User: The target is a NifU family iron-sulfur cluster assembly protein from the SUF system of Mesoplasma, or possibly one domain of it.

Target sequence: MTRDMKHDRQLLMDHYTKPENKGFNPNQKGYQKRLKSDSCADELTIQILSHDNVIDEIKFEGSACVIATSSFDLLINLLKGKNYTEAMDLLTTYEDMIQTGNINEEKLQDLVIFSNVHKQKNRWKCAQLGANGVIEFINSENIEK

Starting minibinder: NSEDFLLRYIMFSEDFDRFMRELRNKGYEIDFSNFTDEDWEKLIEMLEKGEDPEDFVLEKMRQ

In silico complex, binder last:
């Protein structure tokens, strides 16, 4: 895959200004949690719909920085339809990239545009805000078993 | 390590984050699809000088 810098910039901004997964499903409560980041004074609230250990839908509301919003919107697109084991593998692979710069493009696809976040520790919490929320959800489900 | 300096500014600038939050609070639908590299450089220049790039951004969006 050849990365085009103008394409990556537009991808980042499209998922920030026009995120595909912003806006709660009003007909279902699901799991809801307010998430906060100390680093960027932003907050997201997530809604997760799932069944039989499969993530059906993740939506979010709130206001957050470019990194928190765009990375989460892209991550959600990869998480939908995955079971909890697959989702956890993807989430930990993503967070490893954020913290160390290790890239797995086969798993992370467009998320690799965030690989340089690892050099900016003050932005790690923003980049992991949504991911940590989903991990917390999966962990809470596993405890109930 | 192929880095796009414009991409890094957009990701990491607190001034840009603040500007975008202010536009959203005013209810604007923001779209940067018409922005050239020169447009981005001008936006960044205005933010670094403490100028308000709102009118510039809104005008470019309509093109």
């Amino acid at each position: 895959m050849t990365r085009d810098m103008k394409h990556d910039r537009q991808l980042l901004m499209d998922h920030y200004t026009k995120p595909e997964n912003k806006g709660f499903n009003p007909n279902q409560k699901g799991y809801q949690k307010r998430l906060k980041s100390d680093s960027c004074a932003d907050e997201l609230t997530i809604q997760i719909l799932s069944h039989d250990n499969v993530i059906d839908e993740i939506k979010f509301e709130g206001s957050a920085c470019v990194i928190a919003t765009s990375s989460f919107d892209l991550l959600i697109n990869l998480l939908k339809g995955k079971n909890y084991t697959e989702a956890m593998d993807l989430l930990t692979t993503y967070e490893d990239m954020i913290q160390t710069g290790n890239i797995n493009e086969e798993k992370l696809q467009d998320l690799v545009i965030f690989s340089n976040v690892h050099k900016q520790k003050n932005r790690w919490k923003c980049a992991q805000l949504g991911a940590n929320g989903v991990i917390e959800f999966i962990n809470s489900e596993n405890i109930e078993k | 390590n192929s880095e796009d300096f414009l991409l890094r500014y957009i990701m990491f600038s607190e001034d840009f984050d603040r500007f975008m939050r202010e536009l959203r609070n005013k209810g604007y639908e923001i779209d940067f699809s018409n922005f050239t590299d020169e447009d981005w450089e001008k936006l960044i220049e205005m933010l670094e000088k403490g100028e308000d790039p709102e009118d510039f951004v809104l005008e470019k969006m309509r093109q």

Where does the binder sit?

Model: It lies along the target's helical stretch from M5 to T17 and reaches the region around C65 and I67, along with residues from F114 to R123. All structures and outcomes here are computed, not measured.

User: Is E3->D, in the binder's first helix, predicted to weaken or strengthen the association?

Model: It does neither. Both side chains only graze target M5, so little rests on their length. The starting design stays.

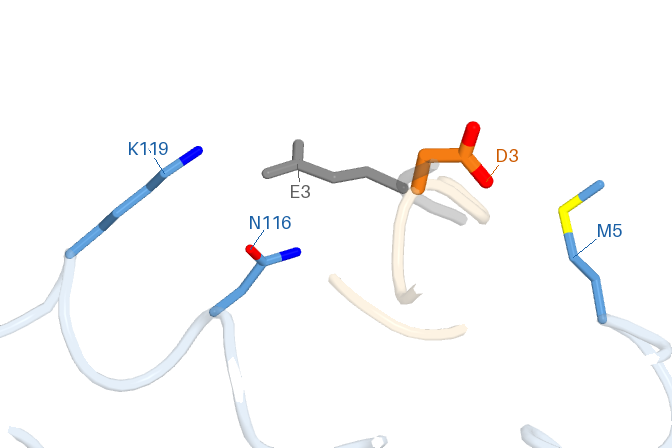
Binder E3->D near target M5, with the old side chain gray, the new one orange and target residues blue. Throughout, dashed lines are the polar contacts of just the one model drawn; the text follows the consensus of the predictions, so the two can differ.

User: Up, down or flat: predicted binding after F12->M, in the same helix?

Model: Down. Binder F12 packs against target I67, V117, Q120 and R123. Methionine keeps the backbone hydrogen bond to R123 but loses the packing on I67 and R123, suggesting that a broad ring fills this spot better. The substitution is dropped.

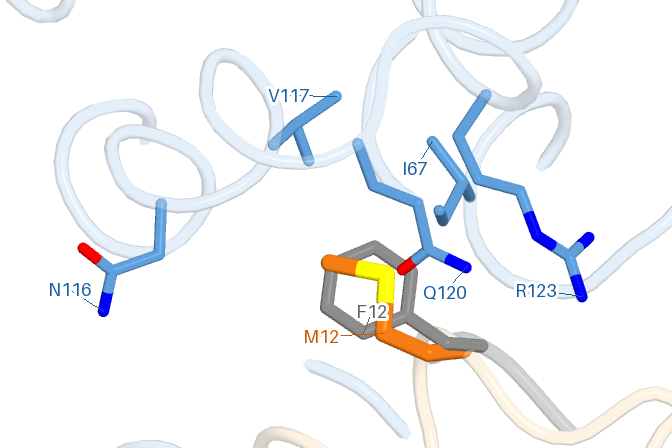
Binder F12->M among target I67, V117, Q120 and R123.

User: Is L7->E, also in the first helix, a predicted downgrade from the best design so far?

Model: Yes, a large one. Binder L7 rests against target D8, R9 and L12, while the glutamate design has no reliable pose. Burying a charge in place of leucine is probably costly.

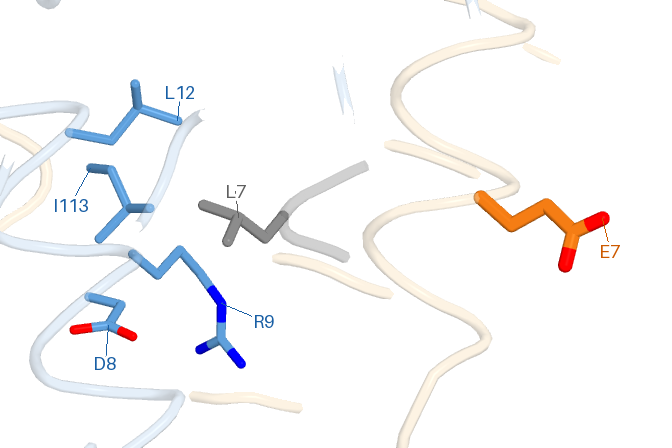
Binder L7->E overlaid on the earlier pose, near target D8, R9 and L12.

User: Does E14->W, in the binder's second helix, weaken or strengthen modelled binding?

Model: Neither. Glutamate only brushes target R123, and tryptophan packs against it to no evident benefit. The starting design still stands.

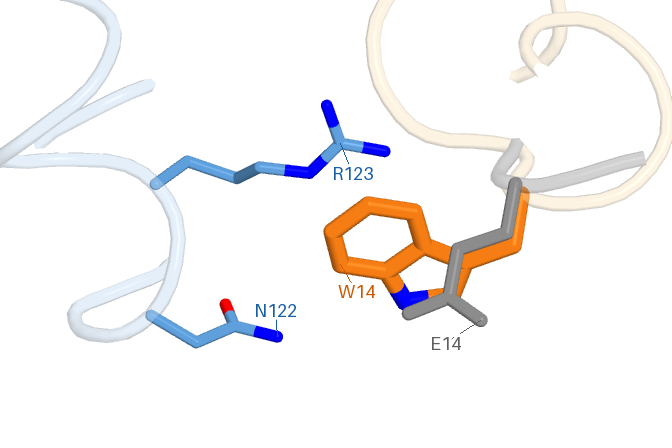
Binder E14->W beside target N122 and R123.

User: Which way does predicted binding go with M11->L and E14->D?

Model: Up, making this the best design so far. Binder L11 covers the same hydrophobic patch as methionine: target L12, I67 and F114. Binder D14 forms a salt bridge with target R123, and elsewhere binder R21 pairs with target D42 and binder D37 with target K6. The new charge pairs may help, but neither substitution can be credited alone.

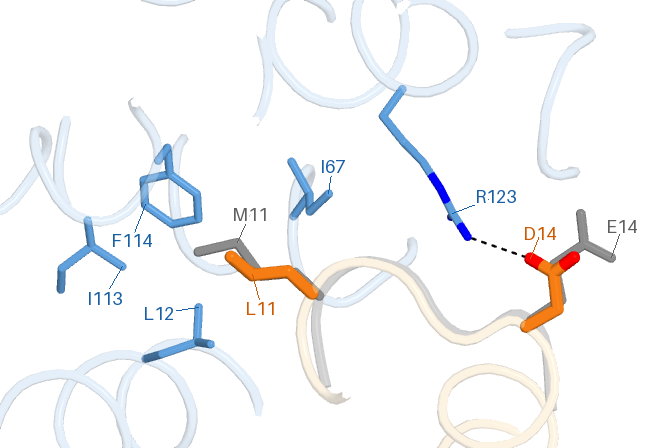
Binder M11->L and E14->D with target L12, I67, F114 and R123.

User: Should D31->I, in a binder loop, with D37->W, in the third helix, count as a predicted downgrade?

Model: Yes, a severe one, with no dependable pose. Binder D31 pairs with target K18, though it lies near the like charge of target D14, and binder D37 pairs with target K6 and R9. Hydrophobic side chains cannot make those salt bridges, which may explain the loss. Both aspartates stay.

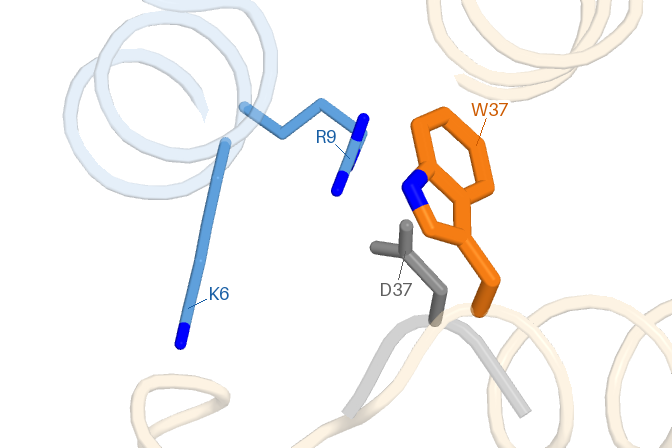
Binder D37->W near target K6 and R9.

User: Are L6->I, in the first helix, and I30->L, in the loop, expected to weaken or strengthen the association?

Model: They strengthen it, and both carry forward. Binder position 6 still packs against target R9, and position 30 against target T17, although its backbone hydrogen bond to T17 disappears. These contacts do not explain the gain.

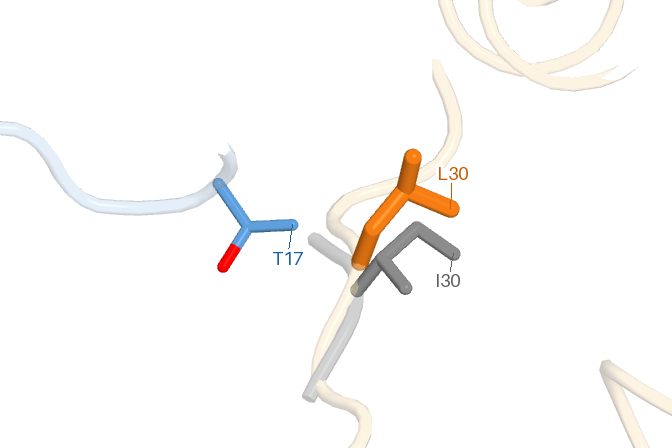
Binder I30->L beside target T17.

User: Up, down or flat in the predictions for the loop substitutions S13->Q and S33->K?

Model: Sharply down, so both are dropped. Binder S13 only skims target R123, and binder S33 target Q10, yet the new design has no trustworthy pose. Such light contacts leave this unexplained; perhaps one of the serines supports the binder's shape.

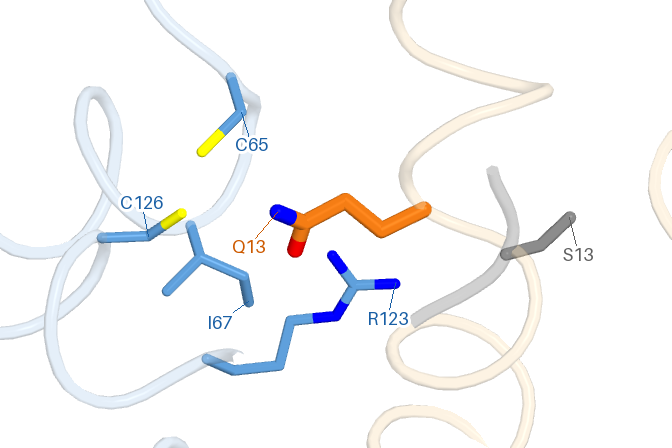
Binder S13->Q near target C65, I67 and R123.

User: Is D4->E, in the first helix, a predicted step down?

Model: No, an upgrade, and it becomes the best design so far. Both residues pack against target M5, where the longer glutamate may fit better. Binder R24 also gains a hydrogen bond to target Y16, so the benefit could be indirect.

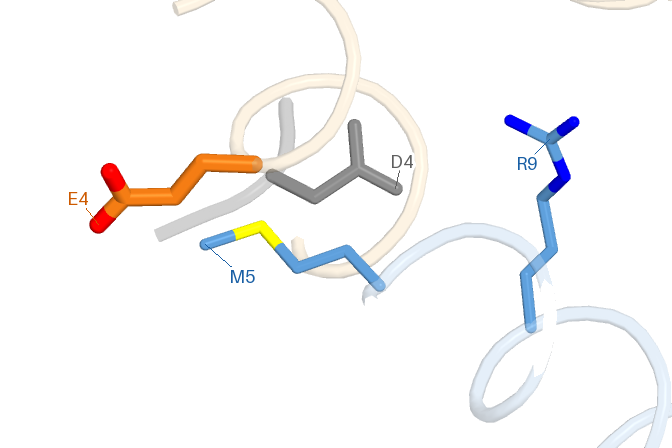
Binder D4->E with target M5 and R9.

User: Does R21->Y, in the second helix, weaken or strengthen computed binding?

Model: It does neither and is not kept. Binder R21 bridges to target D42 and packs against A64 and C65, whereas tyrosine only grazes target Y16, A41 and S63. A salt bridge gained between binder D17 and target R123 may compensate.

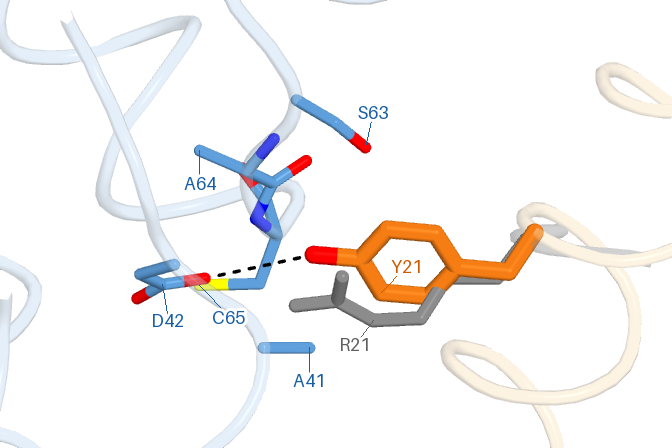
Binder R21->Y near target A41, D42, S63, A64 and C65.

User: Where does predicted binding go after N1->Q and E4->K, at the binder's amino end?

Model: It stays flat, and neither is adopted. Binder position 1 loses its faint touch on target M5, while K4 packs against M5 as glutamate does. The sign of the charge there seems to matter little.

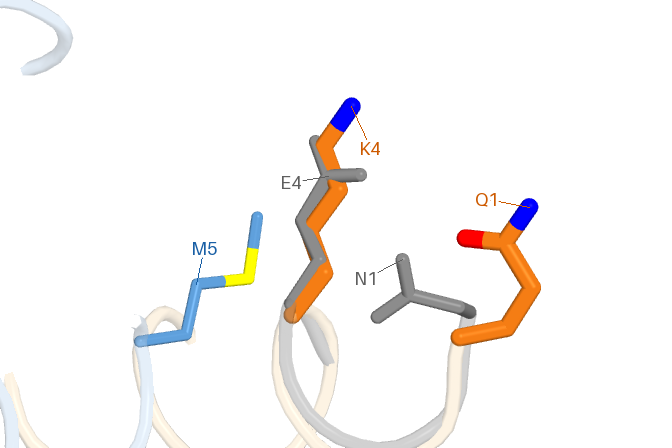
Binder E4->K and N1->Q near target M5.

User: Is L7->Y with the loop substitution F32->W a downgrade in the predictions?

Model: Yes, a large one. Binder L7 now packs only against target R9; tyrosine adds target M5, D8 and a hydrogen bond to the I113 backbone. However, binder W32 keeps target M13 but loses T17. Binder L30 also loses its packing on target T17, D31 on K18, and E3 on M5. The bulkier ring may unseat the loop, though either substitution could be responsible.

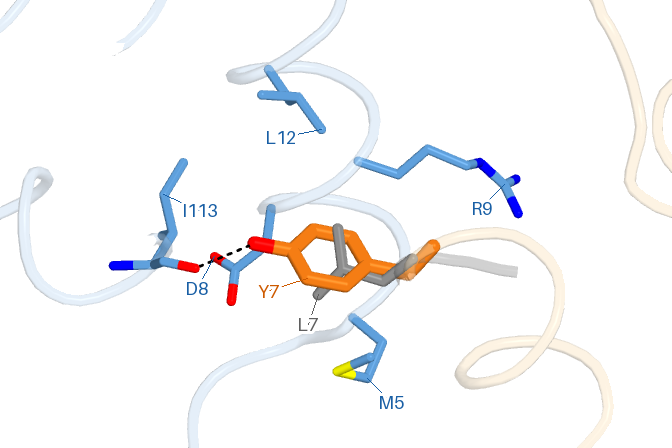
Binder L7->Y among target M5, D8, R9, L12 and I113.

User: Is L7->K predicted to weaken or strengthen the association?

Model: It weakens it greatly. Binder L7's packing against target R9 gives way to an uncertain pose. Since glutamate also fares badly, this position appears to reject either charge, and leucine stays.

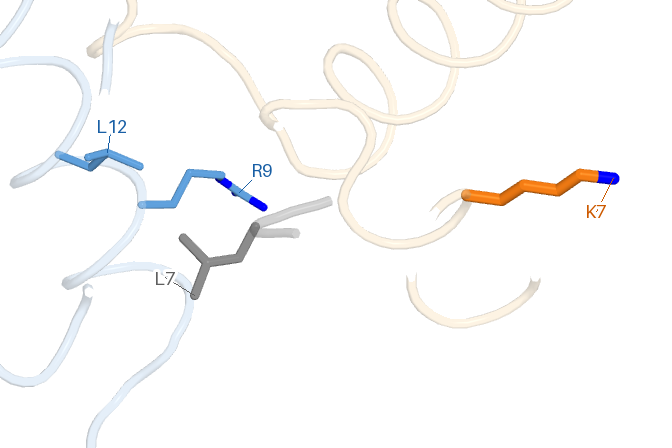
Binder L7->K overlaid on the earlier pose, near target R9 and L12.

User: Up, down or flat: modelled binding after L7->F with M20->L, in the second helix?

Model: Flat, so neither carries forward. Binder F7 reaches target M5, D8 and L12 as well as R9, and binder L20 packs against target Y16 as methionine does. Binder D17 gains a salt bridge to target R123, while binder R21 loses its bridge to target D42 and binder D31 shifts away from target D14 and its packing on K18. A nonpolar ring seems acceptable at position 7.

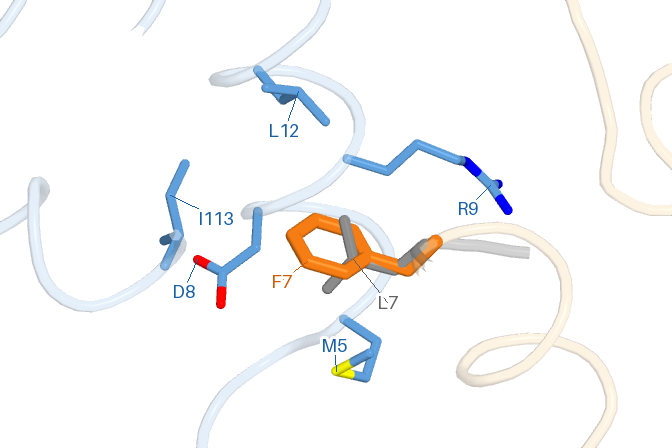
Binder L7->F among target M5, D8, R9, L12 and I113.

User: Is M20->L with R21->M a predicted downgrade from the best design so far?

Model: No, essentially a lateral move, and it is set aside. Binder L20 keeps target Y16. Binder M21 gives up arginine's contacts with target D42, A64 and C65, merely brushing Y16 and A41. Binder D17 again pairs with target R123, possibly offsetting the loss.

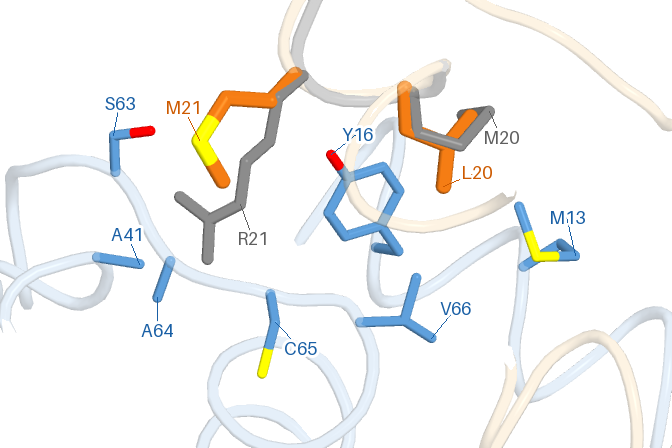
Binder R21->M and M20->L near target Y16, A41, D42, A64 and C65.

User: Do F12->Y and D37->N weaken or strengthen predicted binding?

Model: Neither, and they are not kept. Binder Y12 retains the packing on target I67, V117 and Q120 and the backbone hydrogen bond to R123. It loses packing on N116 and R123 but hydrogen-bonds to the V117 backbone. Binder N37 trades salt bridges with target K6 and R9 for a hydrogen bond to R9. Keeping a ring and a polar partner apparently suffices.

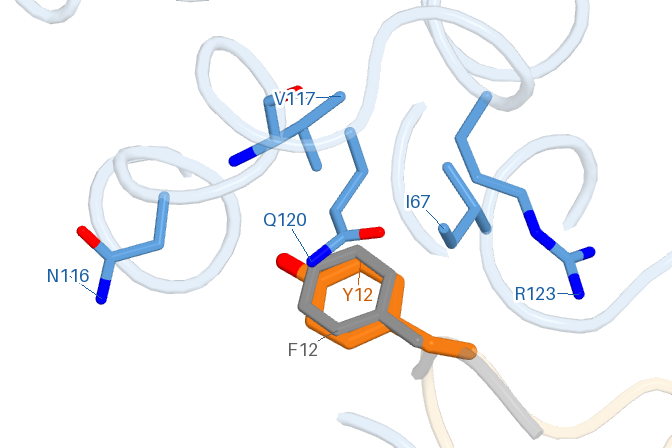
Binder F12->Y among target I67, N116, V117, Q120 and R123.

User: Which design is best overall?

Model: The one carrying D4->E, L6->I, M11->L, E14->D and I30->L. Its modelled interface is confident, and it is predicted to bind far better than the start.

Final sequence: NSEEFILRYILFSDDFDRFMRELRNKGYELDFSNFTDEDWEKLIEMLEKGEDPEDFVLEKMRQ

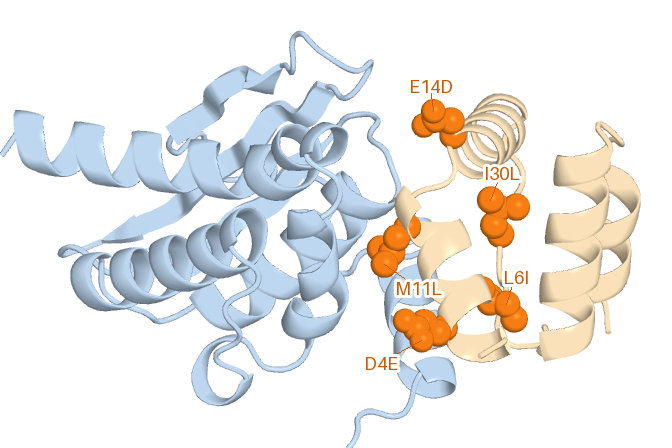
The final complex, with the target pale blue, the binder pale orange and side chains that differ from the start as orange spheres.

User: What does this target want from a binder?

Model: The predictions favor a hydrophobic face along the target's R9 to T17 stretch, supplied by binder I6, L7, I10, L11, F16, M20, L30, F32 and W40, though I10, F16 and W40 are never varied. They favor a nonpolar side chain at binder position 7 and an aromatic ring at position 12, against target I67, V117 and Q120.

Around that face, the best design pairs binder D14 with target R123, D31 with K18, and D37 with K6 and R9, although asparagine seems tolerated at position 37. Glutamate is preferred to aspartate at binder position 4, and position 21 is permissive.

The predictions argue against a charge at binder position 7 and methionine at 12. They also disfavor three combinations whose members are never separated: D31->I with D37->W, S13->Q with S33->K, and L7->Y with F32->W.